A phenylalanine at the end of a target helix marked one edge of the binding site, a hydrophobic patch bordered by arginines, glutamines and a histidine. The target was a KH domain-containing protein from a Deltaproteobacteria bacterium, and the binder was a 63-residue miniprotein. All structures and binding outcomes here are predictions, with no experimental measurements behind them.

Target sequence: MTGAGKMSEEKPPDQEQDSQQAIAEQARQLCIRILSFFPLYETPRVRAWEEADKVMLEIDGDKSGILIGKHGQTLQALEFVLARIFQHQTNSKKRLQLDCEGYRKRRRLMLENLAQETAAEVAETKQAVALGPMSSEERKIIHLALKDHPLVFTESEDIPPDRQVVVKPREN

Starting binder: SDEEEYERYKRFFLAFYRGLKRSIRRTPKDDEEYREKRELYRTAKRILRDDFGVDDDDDLDDD

In silico complex, binder last:
Amino acid sequence: MTGAGKMSEEKPPDQEQDSQQAIAEQARQLCIRILSFFPLYETPRVRAWEEADKVMLEIDGDKSGILIGKHGQTLQALEFVLARIFQHQTNSKKRLQLDCEGYRKRRRLMLENLAQETAAEVAETKQAVALGPMSSEERKIIHLALKDHPLVFTESEDIPPDRQVVVKPREN
Amino acid sequence: SDEEEYERYKRFFLAFYRGLKRSIRRTPKDDEEYREKRELYRTAKRILRDDFGVDDDDDLDDD
């Protein structure tokens, strides 16, 4: 019974079946391609893998810190570019997370520790503490770290024109 | 601020886009990489227009 009806319009044949390795490898190759347009001292190594509903990318070999930039701003911009192109080329709904030399992992740990230390200080003194200017991603790390804290809460405030997270004591 | 992040992303994307155009100009048209670079260029041009409101006046296709 191979008499499946002709398609009324010309459609491409079935596409190759995707796998977890296939989508992560596509992200890796795109990352390598994009990196080739930057003046890097050495060709960096890129690893890619899938976790849950994300595609993870790790860049190794940028000893100069060019890809990270001041306060990770270059890395954040690179991730944005890569994610937008990846979405357009693959139609994937998966989020893409990029790190270089473990910078974001270390930064996240540092911010989580800062959040807990600040919360302990605020809980003891009952005086609010502003954590200084940081990116929206970094503010989110602080908010999530303290969202269930029994003695403090957090708010993002414009102090001065830049947004900052303020850790405040809870009333009773 | 969010506007500063947007402008940083826009500048970064433009730098990438310009580098891509230079690379294409130096790639022989019969090179296997030429087609891949042109596909990336078309995607990048679309993103520039749709996400950043930038129309590329110096189009490679005029070559």

The binder's first helix laid Tyr9, Phe12, Phe13, Phe16 and Leu20 across the patch, which included target Phe37, Phe38, Phe80 and Val81. Its second helix covered target Ile85 and His88 and formed salt bridges to target Arg33 and Arg84. A script chose each candidate's substitutions and applied them to the template, the best binder so far.

## Candidate 1: E5A/L40V

With E5A/L40V, the binder likely ranked far below the starting template. No reliable pose emerged. Binder Leu40 had rested against target Arg33 and Ile85, whereas Glu5 only grazed the target. Shortening the leucine may have left a gap, but neither substitution was tested alone.

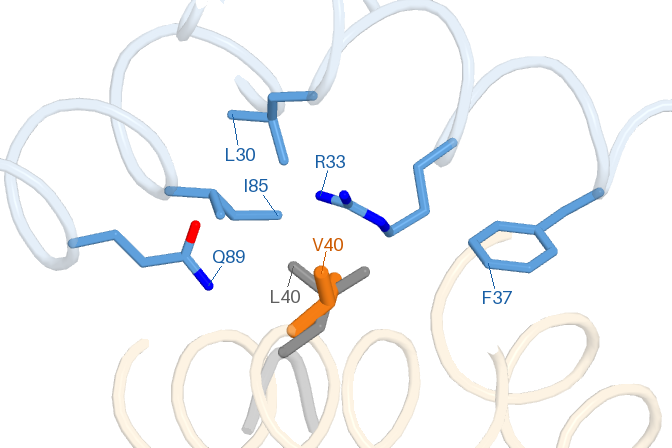
L40V, with the old side chain gray, the new one orange, and target residues including Arg33, Phe37 and Ile85 blue. Here and below, any dashes link polar atoms that lie close in one sampled model; the text counts only contacts that most of the models share.

## Candidate 2: F16V/G19W/D51Y

The F16V/G19W/D51Y variant was predicted to bind far less tightly than the template. Its placement was uncertain. It removed the binder's Phe16 ring from target Ile34, Phe37, Val81 and Ile85, added bulk beside Phe37, and gave up the charge that paired with target Arg84. Any of these could have contributed.

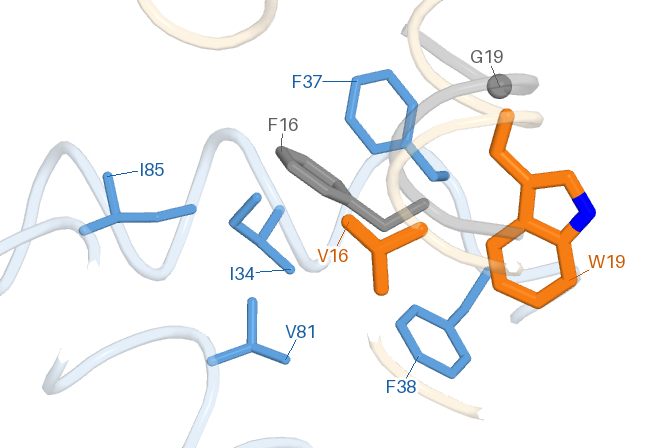
F16V/G19W beside target Ile34, Phe37, Val81 and Ile85.

## Candidate 3: F16Y/L20I/E33V

Judged against the template, the F16Y/L20I/E33V variant's modelled hold was looser. Binder Leu20 had touched target Phe37, and binder Glu33 had no steady partner. The new hydroxyl at position 16 may have suited its hydrophobic surroundings poorly, although there was no dependable structure to check.

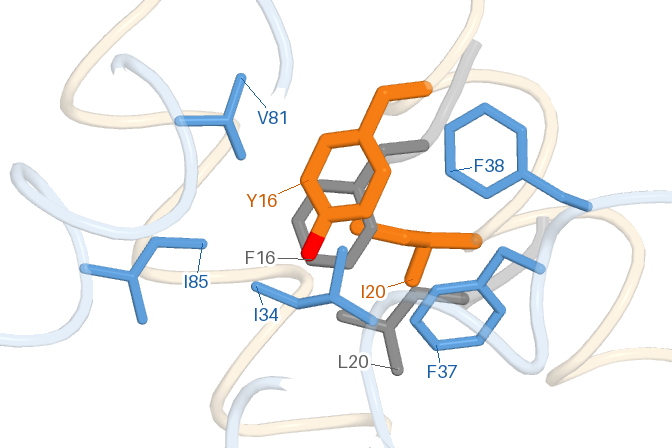
F16Y/L20I near target Ile34, Phe37 and Phe38.

## Candidate 4: L20F

With L20F, the binder likely ranked below the template. The new ring met target Phe37, as leucine had. Binder Glu36 gained packing against target Arg33, but binder Leu40 lost target Ile85, suggesting that the extra bulk shifted the second helix.

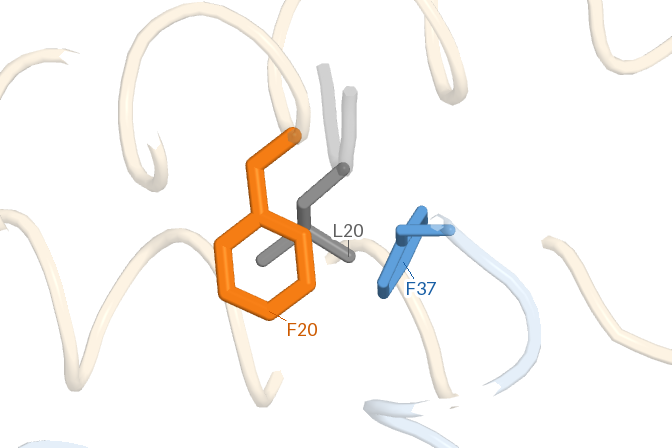
L20F beside target Phe37.

## Candidate 5: L20Q/E36R

The L20Q/E36R variant was expected to bind about as tightly as the template, which was retained. Binder Gln20 still touched target Phe37. Position 36 exchanged its salt bridge to target Arg33 for a contact between like charges, and binder Leu40 lost touch with that arginine. The salt bridge therefore appeared dispensable, at least in this combination.

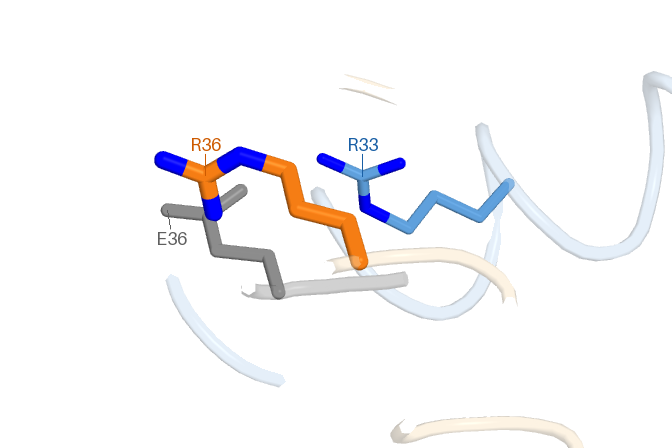
E36R beside target Arg33.

## Candidate 6: E33R/L40F/D51Y

The computed hold of E33R/L40F/D51Y was looser than the template's, and its pose was unresolved. Binder position 33 had made no steady contact. Crowding at position 40, near target Arg33 and Ile85, and loss of the salt bridge to target Arg84 were both plausible causes.

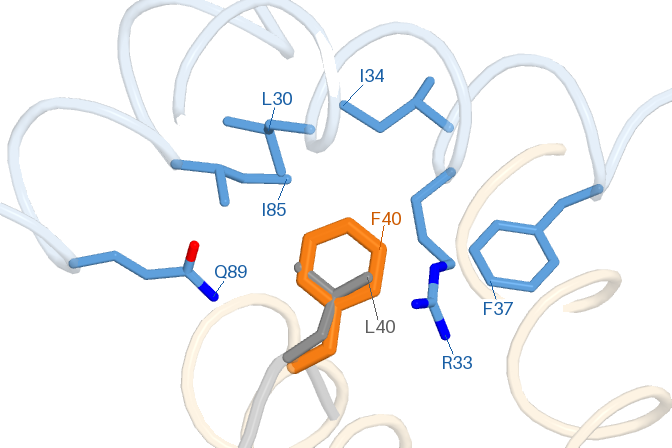
L40F among target Leu30, Arg33, Phe37 and Ile85.

## Candidate 7: E5M/F13Q/L40F

With E5M/F13Q/L40F, the binder likely ranked far below the template. It could not be placed reliably. Binder Phe13 had covered target Val81, a nonpolar surface that glutamine may have matched poorly, but that effect could not be separated from the changes at positions 5 and 40.

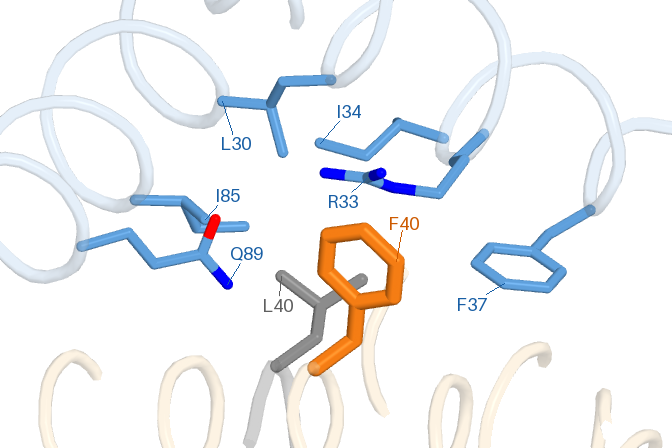
L40F near target Arg33, Ile34 and Ile85.

## Candidate 8: E39D

The E39D variant was predicted to bind about as tightly as the template and was not adopted. Binder Glu39 had only brushed target Gln89. The shorter aspartate kept the charge and made no lasting contact, so little seemed to depend on this side chain's reach.

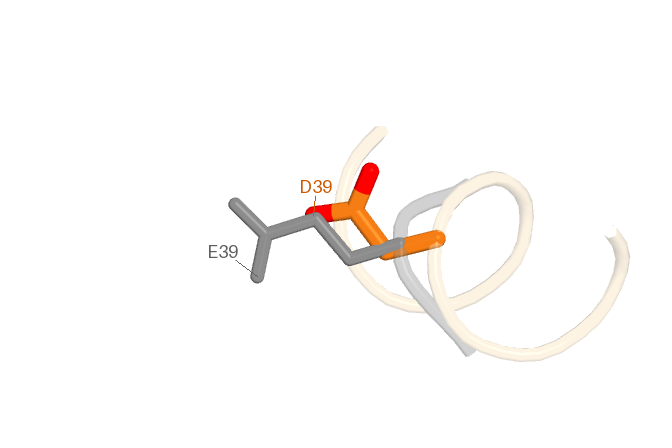
E39D, with no target residue close enough to draw.

## Candidate 9: F16H/L20Y/E33D

Against the template, the predicted hold of F16H/L20Y/E33D was looser. Binder His16 touched only target Phe38, giving up Ile34, Phe37, Val81 and Ile85, while binder Tyr20 stayed on Phe37. Binder Asp33 gained a salt bridge to target Arg33, and binder Thr43 a hydrogen bond to target Gln89. These polar gains apparently did not repay the lost hydrophobic coverage.

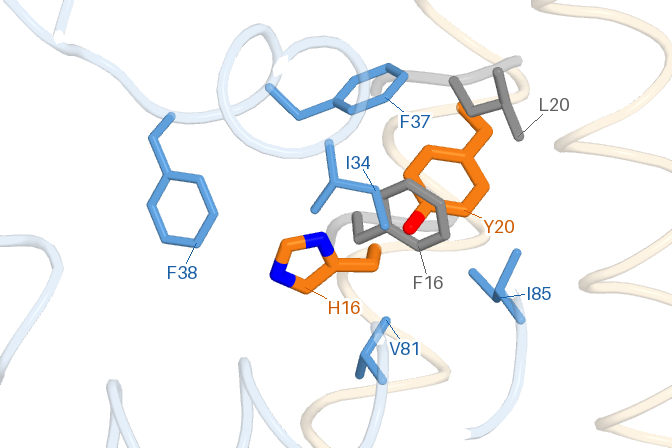
F16H/L20Y beside target Phe37, Phe38, Val81 and Ile85.

## Candidate 10: Y9F/F13R

With Y9F/F13R, the binder likely ranked far below the template. No trustworthy pose was found. Y9F removed the hydroxyl from a residue that had hydrogen-bonded to target Gln76, and F13R put a charge where the binder had covered target Val81. Either could have been costly.

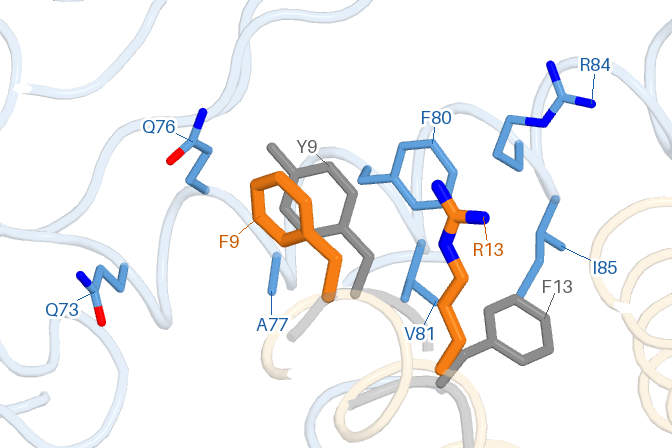
Y9F/F13R laid onto the template's pose, near target Gln76, Phe80, Val81 and Arg84.

## Candidate 11: A15K/L20V/R46M

The A15K/L20V/R46M variant was predicted to bind more tightly and became the template. Binder Met46 settled against target His88, which arginine had scarcely reached. Binder Val20 kept target Phe37, and binder Lys15 had no steady partner. Elsewhere, binder Thr43 gained a hydrogen bond to target Gln89, and binder Leu40 lost target Arg33. An uncharged, flexible chain may have suited the histidine ring, though no substitution was isolated.

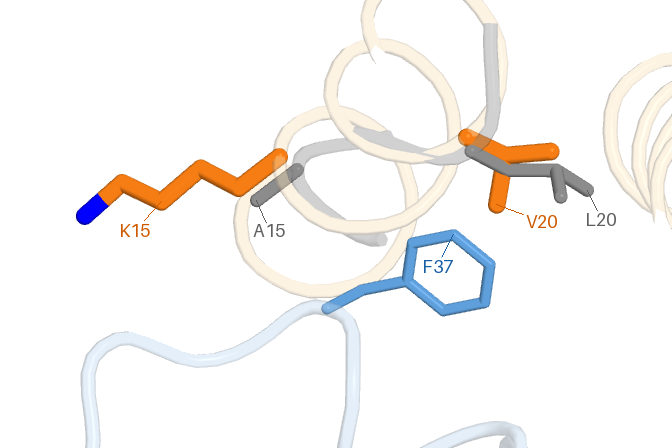
L20V and A15K, with target Phe37.

## Candidate 12: D2Y/F12K/M46S

Judged against the new template, the modelled hold of D2Y/F12K/M46S was far looser, with no credible pose. Binder Phe12 had occupied a pocket lined by target Phe38, Thr74, Ala77, Leu78 and Val81, where a lysine charge would probably be costly. M46S also shortened the partner of target His88, while binder Asp2 had no steady contact to lose.

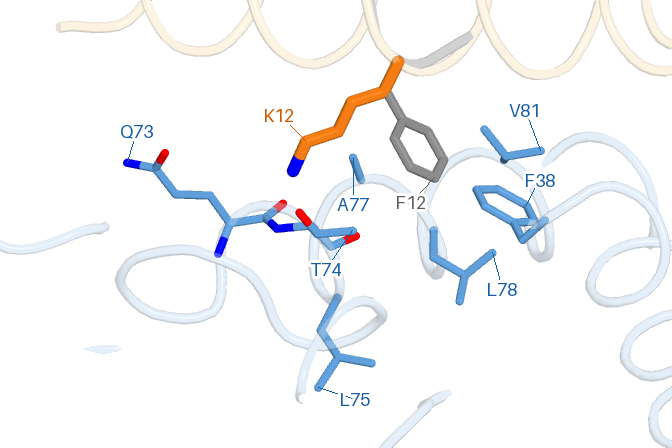
F12K laid onto the template's pose, among target Phe38, Ala77, Leu78 and Val81.

## Candidate 13: F12I

With F12I, the binder likely ranked below the template. Within the pocket, isoleucine reached only target Ala77, suggesting that a short chain branched near the backbone fitted poorly. Binder Leu40 regained target Arg33, but the hydrogen bond to target Gln89 disappeared.

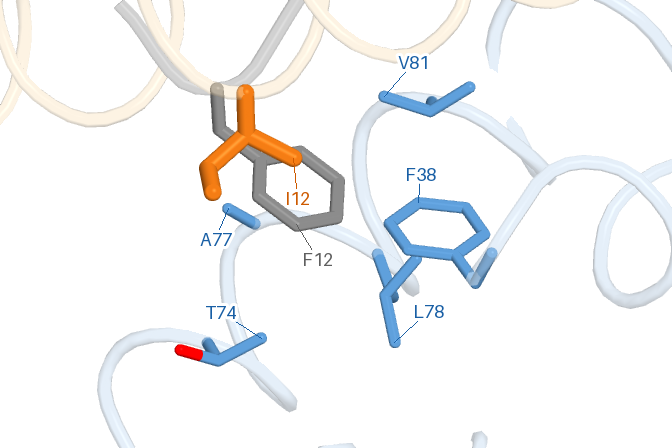
F12I among target Phe38, Thr74, Ala77 and Val81.

## Candidate 14: D2G/R8K/E36A

The D2G/R8K/E36A variant was expected to bind less tightly than the template. Binder Lys8 only skimmed target Gln73, against which arginine had lain, and position 2 remained unengaged. Binder Ala36 lost the salt bridge to target Arg33, though binder Glu33 formed one instead. Thinner packing at the site's edges may explain the decline.

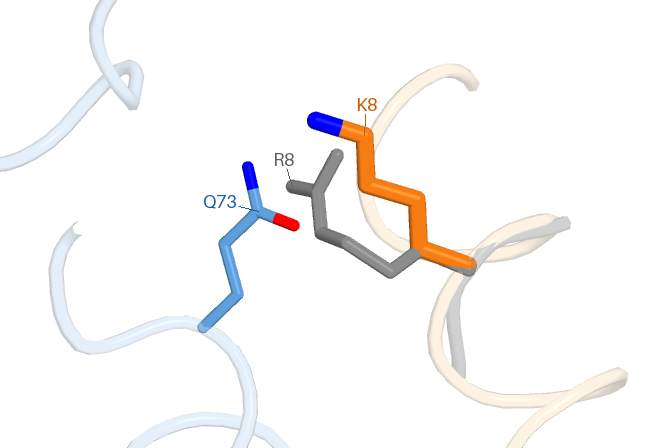
R8K beside target Gln73, with the old binder laid onto the new pose.

## Candidate 15: S1E

The computed hold of S1E was neither firmer nor looser, so the template stood. The binder's first residue lost a backbone hydrogen bond to target Asp162 and just grazed target Arg163, while binder Glu5 gained a hydrogen bond to target Ser136. These exchanges lay outside the hydrophobic patch.

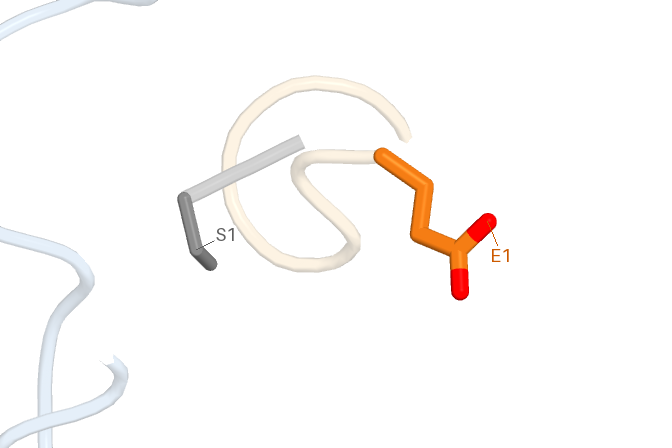
S1E, with the old binder laid onto the new pose and no target residue near enough to draw.

## Candidate 16: E5K/F12L/F52H

With E5K/F12L/F52H, the binder likely ranked below the template. Binder Leu12 kept the pocket contacts except target Thr74, but binder Phe16 slipped off target Val81. Binder His52 lost target Phe80, and binder Lys5 lost a faint contact with target Gln76. The cost may have been spread across these losses.

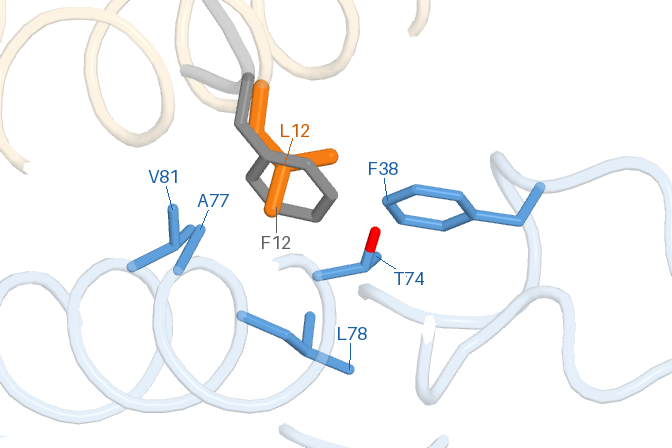
F12L among target Phe38, Ala77, Leu78 and Val81.

## Candidate 17: F12M

The F12M variant was predicted to bind more tightly and was carried forward as the template. Methionine kept target Phe38, Ala77 and Val81 while releasing Thr74 and Leu78. Binder Phe13 gained target Phe80 and Ile85, and binder Leu40 regained target Arg33, although the hydrogen bond to target Gln89 was lost. The flexible, unbranched chain perhaps spanned the pocket while letting its neighbours settle closer.

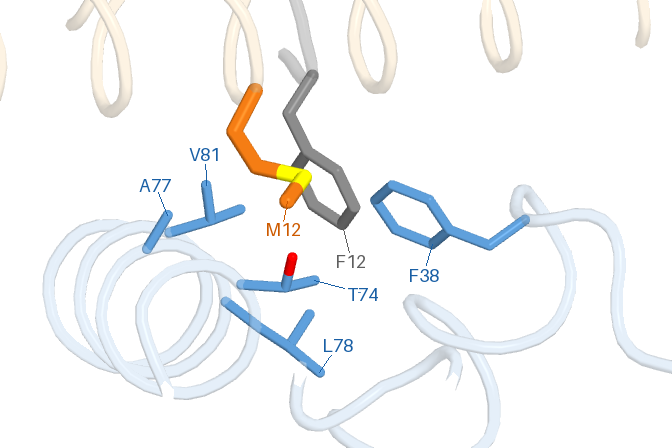
F12M among target Phe38, Thr74, Ala77, Leu78 and Val81.

## Candidate 18: Y9N/F13M

Judged against that template, the modelled hold of Y9N/F13M was firmer, and both substitutions were kept. Binder Asn9 preserved the hydrogen bond to target Gln76 and contact with Phe80. Binder Met13 covered target Phe80 and Val81 but no longer Arg84 or Ile85. Binder Glu5 now lay against target Gln76, and target Asp162 lost both its hydrogen bond with binder Ser1 and its closeness to the like-charged binder Glu4. The smaller side chains may together have reseated the helix.

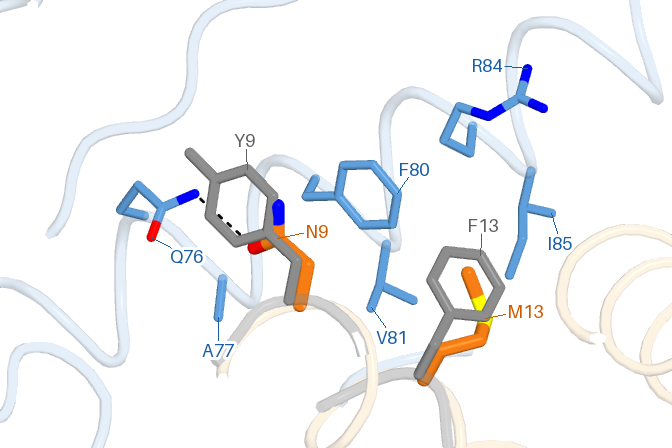
Y9N/F13M near target Gln76, Phe80 and Val81.

## Candidate 19: G19S

With G19S, the binder likely ranked alongside the template, which stayed unchanged. Where glycine had hardly met target Phe37, serine leaned on it and hydrogen-bonded to its backbone. The contacts did not explain why no gain followed.

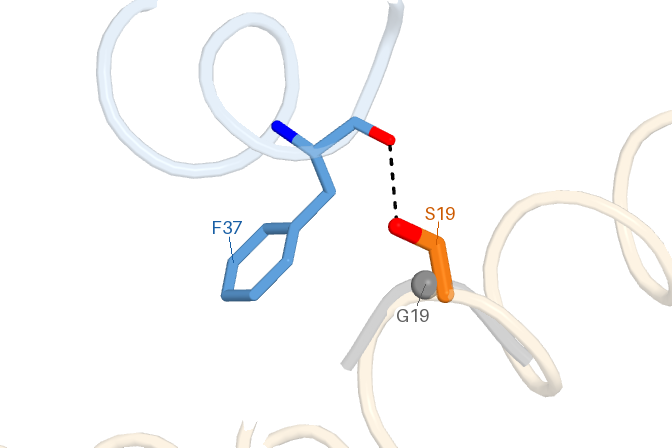
G19S beside target Phe37.

## The resulting design

Candidate 18 was best overall, carrying Y9N/F12M/F13M/A15K/L20V/R46M. It was predicted to bind far better than the starting binder, with a confidently modelled interface.

Final binder: SDEEEYERNKRMMLKFYRGVKRSIRRTPKDDEEYREKRELYRTAKMILRDDFGVDDDDDLDDD

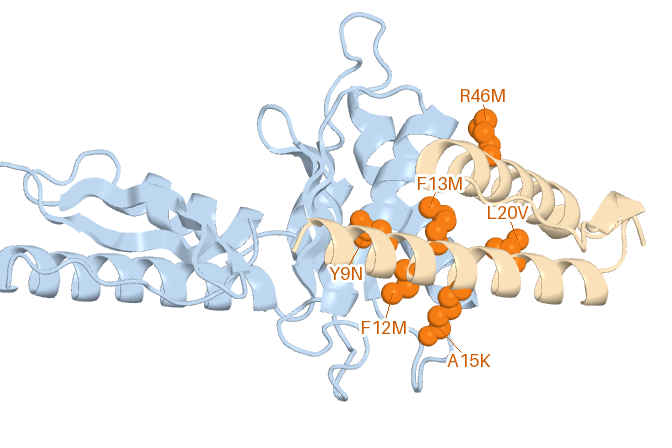
The final complex, with the target pale blue, the binder pale orange and the substituted side chains as orange spheres.

## What the target wanted

The predictions favored a hydrophobic core on the binder's first helix: flexible methionines at 12 and 13 over target Phe38, Ala77, Phe80 and Val81, phenylalanine at 16 reaching target Ile34, Phe37 and Ile85, and a modest side chain at 20 against target Phe37. Beside these, they favored a hydrogen-bonding residue at 9 for target Gln76 and retention of Arg8 against target Gln73.

On the second helix, the favored design placed Leu40 against target Arg33 and Phe37, and Thr43, Met46 and Ile47 around target His88. Binder Phe52 met target Phe80, and acidic residues faced target Arg33 and Arg84, though neither pairing was tested alone.

Single substitutions argued against isoleucine at 12 and phenylalanine at 20. Combined substitutions argued more tentatively against charged or polar residues at 12 and 13, and against replacing binder Phe16, Leu40 or Asp51. Extra polar contacts at the rim were not enough to improve predicted binding.